Mutating a minibinder against a REP-associated tyrosine transposase

The target was a REP-associated tyrosine transposase from Cypionkella sp., possibly just one domain of it. The site combined a helical surface with neighbouring loops, and an 84-residue minibinder began with its first and third helices against it.

Target: MEQSPLTSVYFTVALRHAGDDLLVLELPRLRAAMQLTQGELAFVMPAWVVLPDHLHCIWQLPAGDADFTTRWRRIMRRFDVSLPKGPRRLAQIMGGERGIWAQDFLAEPIGSTGAMAQRMADLAQDPARHGLVEDAADWPFSSFARRGDLALA

Starting binder: MDLERIFRLYDLADELGDKLFEEYEAEHGDSDNPEEVKKFVRRFLKRNRPLYGDDPAERKATRDHVEGKFRIYLFLRRLRRRRQ

This is the structural model for those sequences.
């Protein structure tokens, strides 16, 4: 049986028009949606960073099962329906993932060890590059955070 | 525990979280010391246990959610103040 390398993909996923801290504020709901979906359709997420209105992550998908579109659709739907009533009610009523998510997301295969290293470095520095913190390691919503004492892992 | 049940618990936890935020600020002001936060949240949830039941798995899910969101709230509050 062939031992295939994992399919590694870099993603950028963004909100359409939600408040500028929705993804961070509701991170526990996003994590629950991801964990449930991961239990149904396997993937490994070695790197991630969540910013207030978008996220970046790297997935490693099983050989022969690289359907990340279905995985994201389930995650987005589950997150959308989980949101508390209030400021997000209209988006929830008007429909699923299109209510709060940008229409498209970026998916870029990672084809080499060098490309992987570059993407990891980019993710690690992204919060500082956006000016959210001076030292990127002080952004707690990241797999690169110095202090991982928030229950987000 | 299935996703629908988890999210119902999170809805209840958000209601508790509003009360928690008010009580914590009144007692501790701007403090965000992690051990102080952890102790306060545990005490709060124990006092309010009748509102979210006796099931150990549900208590754990509620506690984890309330604690996580409260720490997120404190971080965002600190971030906003430093950027002003």
């Amino acid at each position: 049986m062939e031992q295939s390398p994992l399919t590694s993909v870099y993603f950028t996923v963004a909100l359409r028009h939600a408040g500028d801290d929705l993804l961070v504020l509701e991170l526990p709901r996003l994590r629950a949606a991801m964990q449930l979906t991961q239990g149904e359709l396997a993937f490994v997420m070695p790197a991630w960073v969540v910013l207030p209105d978008h996220l970046h992550c790297i997935w490693q998908l099983p050989a022969g099962d690289a359907d990340f579109t279905t995985r994201w659709r389930r995650i987005m739907r589950r997150f959308d329906v989980s949101l508390p009533k209030g400021p997000r009610r209209l988006a929830q009523i008007m429909g699923g993932e299109r209510g709060i998510w940008a229409q498209d997301f970026l998916a870029e295969p990672i084809g080499s060890t060098g490309a992987m290293a570059q993407r990891m470095a980019d993710l690690a520095q992204d919060p500082a590059r956006h000016g959210l913190v001076e030292d990127a390691a002080d952004w707690p919503f990241s797999s690169f955070a110095r202090r991982g004492d928030l229950a987000l892992a | 525990m299935d996703l629908e049940r988890i999210f119902r618990l999170y809805d209840l936890a958000d209601e508790l979280g509003d009360k928690l935020f008010e009580e914590y600020e009144a007692e501790h002001g701007d403090s965000d010391n992690p051990e102080e936060v952890k102790k306060f949240v545990r005490r709060f949830l124990k006092r309010n246990r009748p509102l979210y039941g006796d099931d150990p798995a549900e208590r754990k899910a509620t506690r984890d959610h309330v604690e996580g969101k409260f720490r997120i709230y404190l971080f965002l509050r600190r971030l906003r103040r430093r950027r002003q």

The structures and every change in binding were computed predictions, unchecked by measurement. Each round mutated the best binder so far, the parent, and was compared with it.

1. Pro34→Asn changed a helix 2 residue with no steady target contact, and Lys69→His a helix 3 residue that paired with target Glu26 and leaned on Pro28. The variant was predicted to bind worse. Asn34 made no lasting contact and His69 only grazed target Leu25, so the missing salt bridge was the likelier cause.

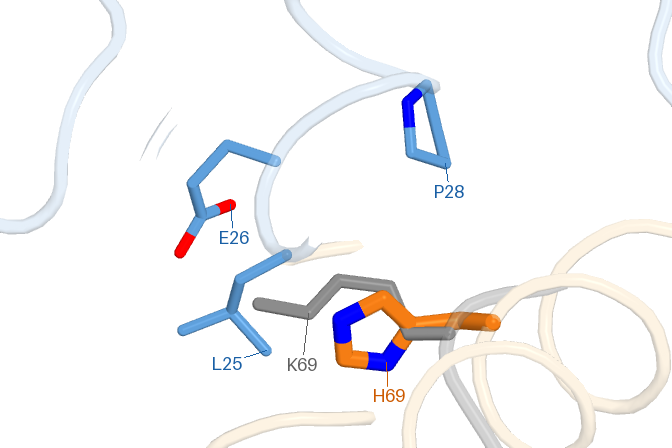
Lys69→His near target Leu25, Glu26 and Pro28, with the old side chain gray, the new one orange and target residues blue. Here and below, any dashes link polar atoms that lie close in one sampled model; the text follows the consensus of the predictions, so the two can differ.

2. Ile72→Val shortened a helix 3 side chain lying against target Val24, Pro28 and Phe141. The predicted loss was large. No reliable pose emerged; in this background, removing a methyl group may have loosened the hydrophobic fit.

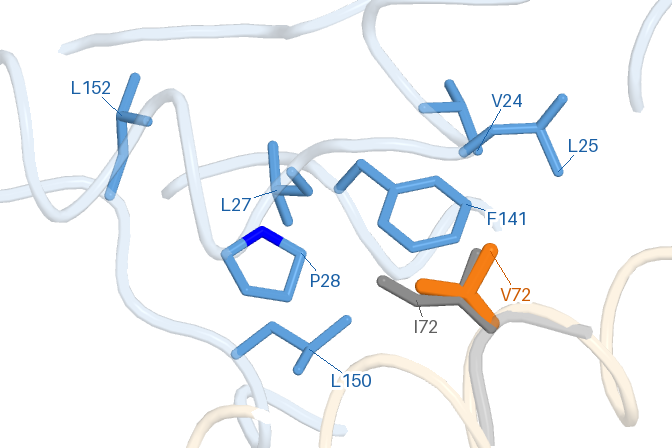
Ile72→Val near target Val24, Pro28 and Phe141.

3. Asp14→Ser removed a helix 1 carboxylate that paired with target Arg29 but sat near the like-charged Glu26. It underperformed in silico. Serine hydrogen-bonded to Arg29 while nearby packing rearranged, suggesting that the salt bridge had been worth more than the repulsion cost.

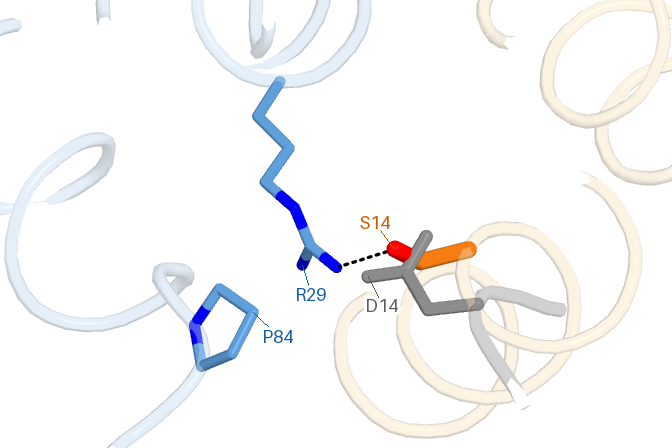
Asp14→Ser near target Arg29 and Pro84.

4. Ile72→Val, at the target's Val24, Pro28 and Phe141, was combined with Leu76→Met, a helix turn along at its Asp21 and Val24. The pair gave a predicted loss. Both new side chains met target Val24 and Leu25, and Val72 kept Phe141 but lost Pro28. The loss was smaller than with Val72 alone, so flexible methionine may have partly compensated.

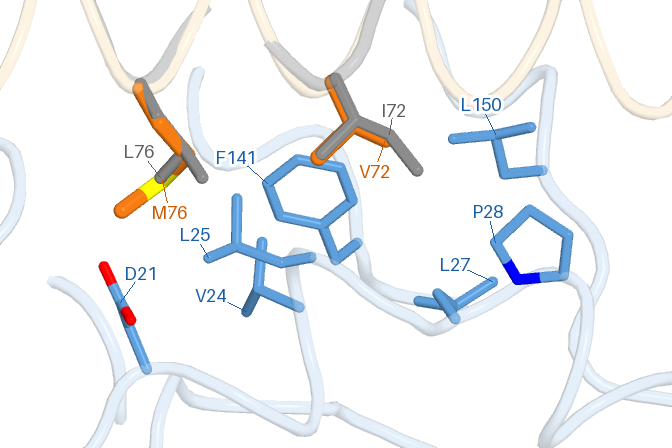
Ile72→Val and Leu76→Met near target Val24, Leu25 and Phe141.

5. Leu3→Tyr, Asp14→Val and Phe75→Leu came together. Leu3 had touched target Ala32, Leu36 and Arg78, Asp14 had paired with Arg29, and Phe75 had covered the target loop at Trp139, Pro140 and Phe141. Predicted binding was far worse. With no dependable pose, the effects of added bulk, lost charge and a missing ring could not be separated.

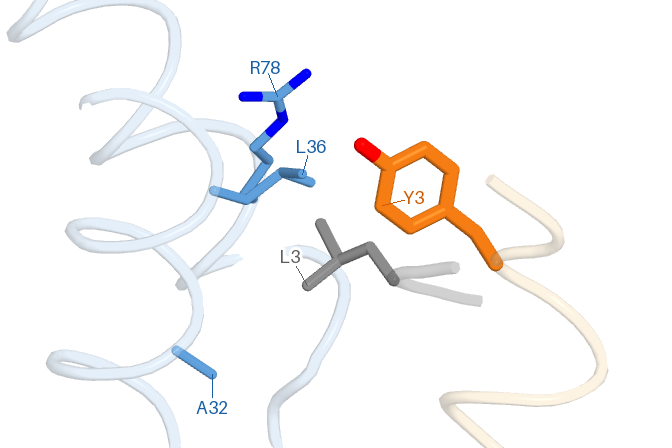
Leu3→Tyr near target Ala32, Leu36 and Arg78, with the variant laid onto the earlier design's pose.

6. Arg71→Ala trimmed a helix 3 residue that had no persistent target contact. Predicted binding was essentially unchanged, and the parent stayed. Alanine made no contact either, so the arginine apparently contributed little in this pose.

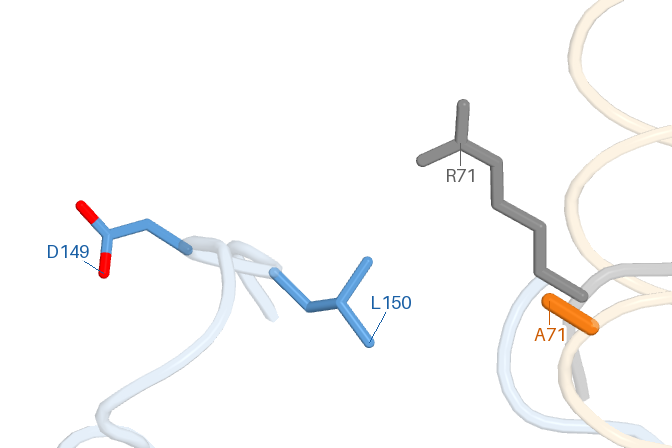
Arg71→Ala near target Asp149 and Leu150.

7. Ile72→Tyr put a phenol ring where isoleucine met target Val24, Pro28 and Phe141. The variant underperformed badly in silico. Its placement was uncertain, but the ring was plausibly too bulky for that space.

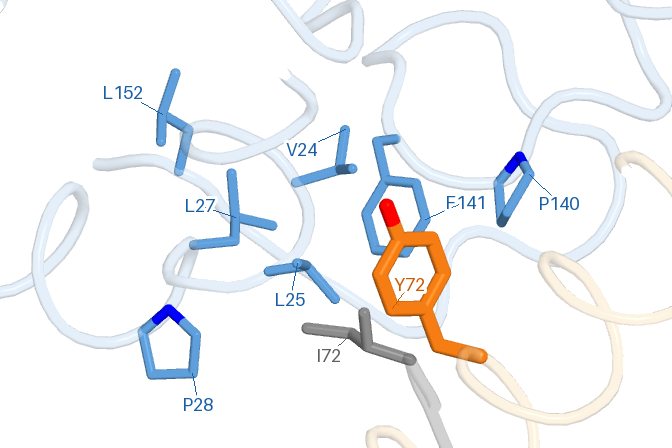
Ile72→Tyr near target Val24, Pro28 and Phe141.

8. Tyr10→Leu replaced a residue that lay on target Arg29 and made a backbone hydrogen bond with it. Alongside came Ile72→Val and Leu76→Pro, both at the patch around target Val24. The result was a predicted loss. The binder shifted: Leu10 met target Ala32, Val72 met Leu25 and Phe141, and Pro76 held nothing steadily. Binder Arg80 also lost its salt bridge to target Asp21. Proline may have distorted helix 3, though it was not tested alone.

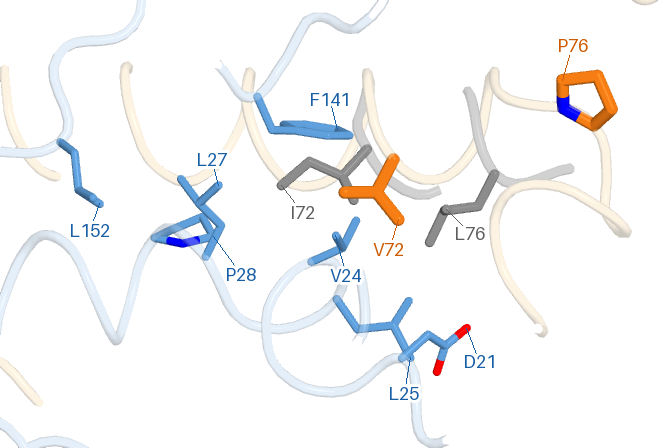
Ile72→Val and Leu76→Pro near target Asp21, Val24, Leu25 and Phe141.

9. Lys69→Tyr replaced the partner of target Glu26, while Leu79→Arg changed a helix 3 residue resting on target Leu132 and Trp139. The variant was predicted to bind much worse and could not be placed with confidence. Losing a salt bridge or putting charge against hydrophobic residues could each have been responsible.

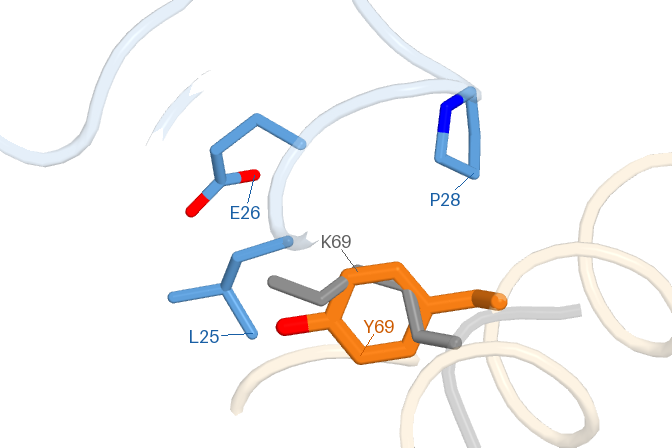
Lys69→Tyr near target Leu25, Glu26 and Pro28.

10. Leu3→Val, Arg71→Lys and Leu76→Phe were combined. Leu3 had touched target Ala32, Leu36 and Arg78, Leu76 had touched Asp21 and Val24, and Arg71 had no regular partner. Together they underperformed in silico. Lys71 paired with target Asp149 and Phe76 met Val24 and Leu25, but Val3 kept only Leu36. The binder's Leu79 also left target Trp139 and its Arg80 left Asp21, losses that perhaps outweighed the new salt bridge.

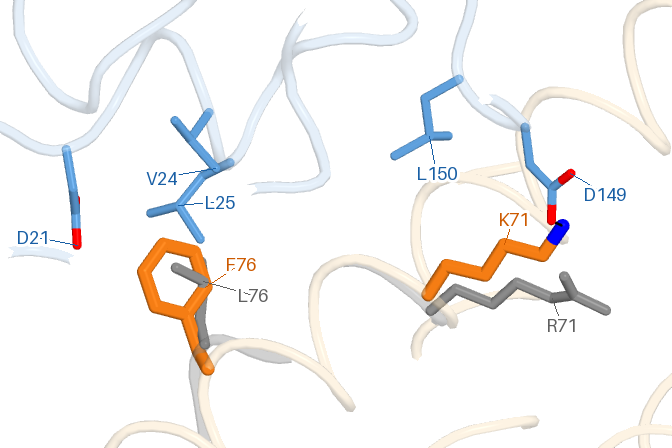
Leu76→Phe and Arg71→Lys near target Val24, Leu25 and Asp149.

11. Phe7→Ile changed a helix 1 ring that sat against target Arg29, Ala32 and Ser82. This brought a predicted gain and became the parent. Ile7 settled on target Val81 and Ser82, and binder Ile6 reached target Ala32 and Leu36, although binder Tyr10 lost its backbone hydrogen bond. The smaller side chain probably let helix 1 seat more comfortably.

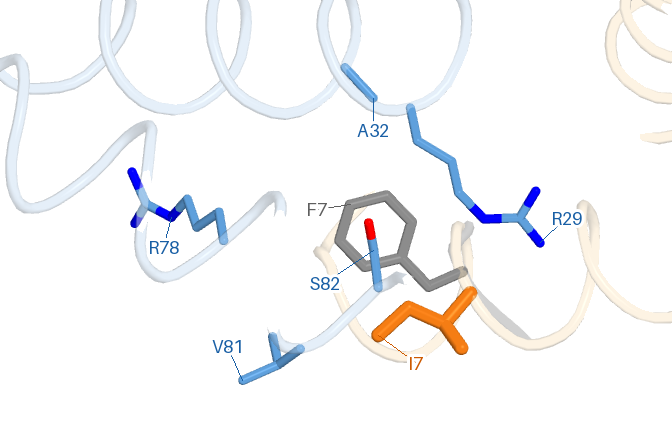
Phe7→Ile near target Arg29, Ala32, Val81 and Ser82.

12. Asp14→Glu lengthened the acid that paired with target Arg29 near Glu26. A large predicted loss followed. Glutamate kept both the salt bridge and the like-charged neighbour, so the contacts did not explain the drop.

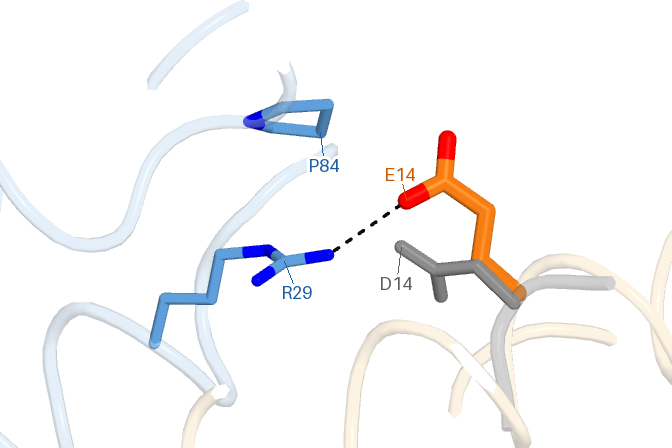
Asp14→Glu near target Arg29 and Pro84.

13. Leu3→Gln, Lys69→Tyr and Arg83→Thr were made together. In this parent, Leu3 touched target Leu36 and Arg78, and Arg83 brushed Leu132. Lys69 lay on target Leu25 and Pro28, pairing with Glu26 near the like-charged Arg29. Predicted binding fell sharply, with no trustworthy pose. Tyr69 was shared with round 9 and so was a suspect, but neither round isolated it.

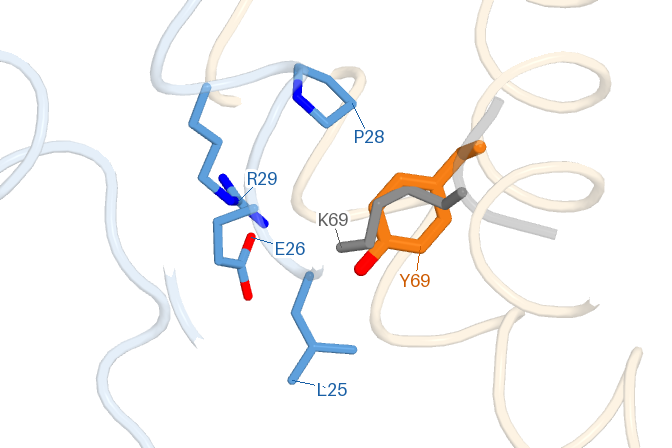
Lys69→Tyr near target Leu25, Glu26, Pro28 and Arg29.

14. Leu79→Asp and Arg83→Leu altered the end of helix 3, where both residues lightly touched target Leu132 and Leu79 also brushed Trp139. The pair was predicted to bind far worse. Neither new residue held a contact, and distant binder Leu3 left target Leu36 and Arg78. As in round 9, charge at position 79 may have suited its nonpolar neighbours poorly.

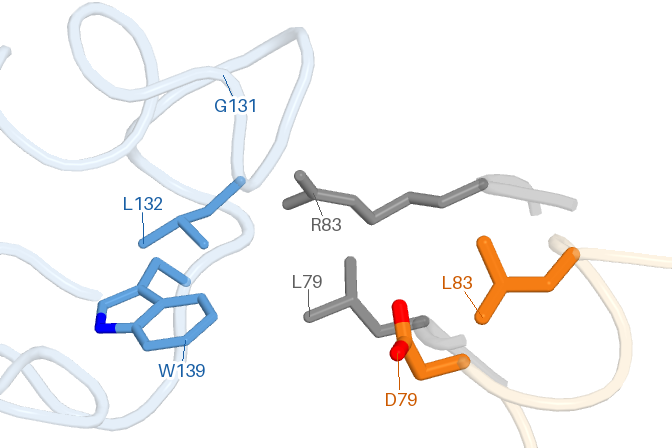
Arg83→Leu and Leu79→Asp near target Gly131, Leu132 and Trp139.

15. Tyr10→Gln replaced a ring lying on target Pro28 and Arg29, and Arg71→Leu an arginine that by now paired with target Asp149. The variant outperformed the parent in silico and replaced it. Gln10 lay along Arg29 and hydrogen-bonded to it, while Leu71 rested against Asp149, though binder Leu3 and Ile6 lost some packing. An amide is a good partner for arginine, but either mutation could have supplied the gain.

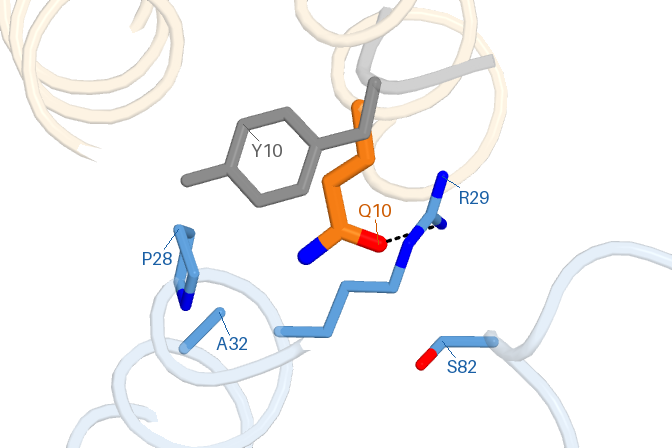
Tyr10→Gln near target Pro28, Arg29 and Ala32.

16. Ile6→Leu changed a residue just brushing target Leu36, Ser31→Val a loop residue with no steady contact, and Ile72→Val the one on target Val24, Pro28 and Phe141. The trio was predicted to bind better and was carried forward. Leu6 packed on Leu36, Val31 stayed unengaged, and Val72 kept only Phe141. Binder Leu3 gained target Arg78 and Val81, binder Pro34 reached target Asp149, and binder Asp14 no longer sat close to target Glu26. No mutation could be credited alone, but valine's effect at 72 seemed to depend on its surroundings.

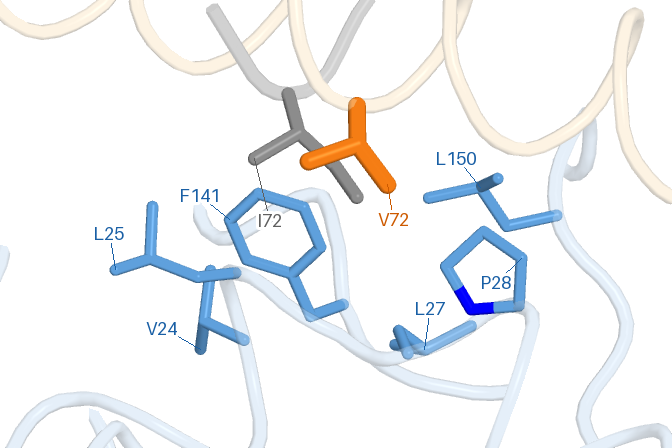
Ile72→Val near target Val24, Pro28 and Phe141.

17. Asp11→Asn neutralized a helix 1 residue salt-bridged to target Arg29. It performed about equally in silico and was not kept. Asn11 hydrogen-bonded to Arg29, and binder Glu35 paired with target Arg147. With binder Asp14 still present, a neutral partner here may have sufficed.

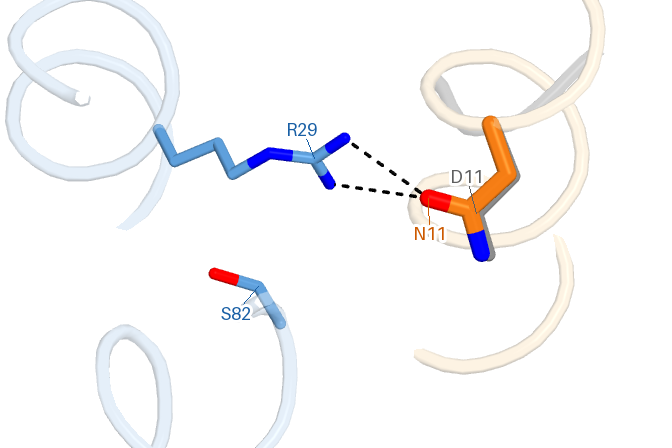
Asp11→Asn near target Arg29 and Ser82.

18. Phe75→Gln replaced a ring that now spanned target Pro140, Phe141, Asp149 and Leu150. The outcome was a predicted loss. Glutamine kept only Pro140 and Phe141, and binder Pro34 left target Asp149. A narrower, polar side chain presumably covered these loops less well.

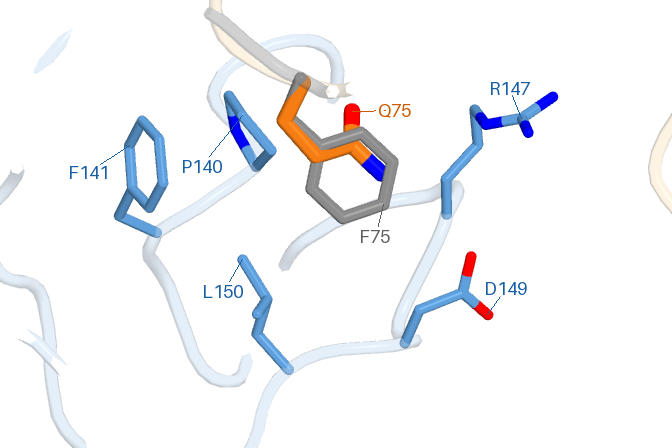
Phe75→Gln near target Pro140, Phe141, Asp149 and Leu150.

The best design came from round 16 and carried Ile6→Leu, Phe7→Ile, Tyr10→Gln, Ser31→Val, Arg71→Leu and Ile72→Val. It was predicted to bind far better than the start, with a confidently modelled interface.

Final binder: MDLERLIRLQDLADELGDKLFEEYEAEHGDVDNPEEVKKFVRRFLKRNRPLYGDDPAERKATRDHVEGKFLVYLFLRRLRRRRQ

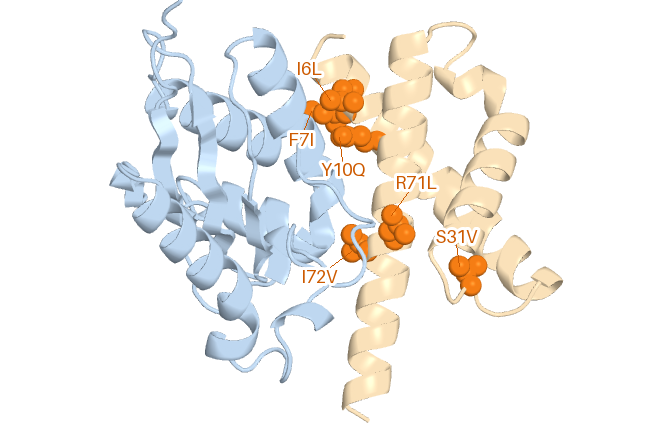
The final complex, with the target pale blue, the binder pale orange and side chains that differ from the start as orange spheres.

On helix 1, the predictions favored aliphatic side chains at positions 3, 6 and 7 against target Leu36, Arg78, Val81 and Ser82. Target Arg29 was best served by polar partners: Gln10, aspartate or asparagine at 11, and aspartate rather than serine or glutamate at 14.

On helix 3, they favored hydrophobic cover for the target's loops, with Phe75 spanning Pro140, Phe141, Asp149 and Leu150, flanked by Leu71 and Leu79. Leu76 and a compact aliphatic residue at 72 served the target's Val24 and Phe141 patch, although valine came out ahead only alongside other changes. The predictions argued against tyrosine at 72 and glutamine at 75 and, from combined mutations only, against proline at 76, charge at 79 and replacing Lys69.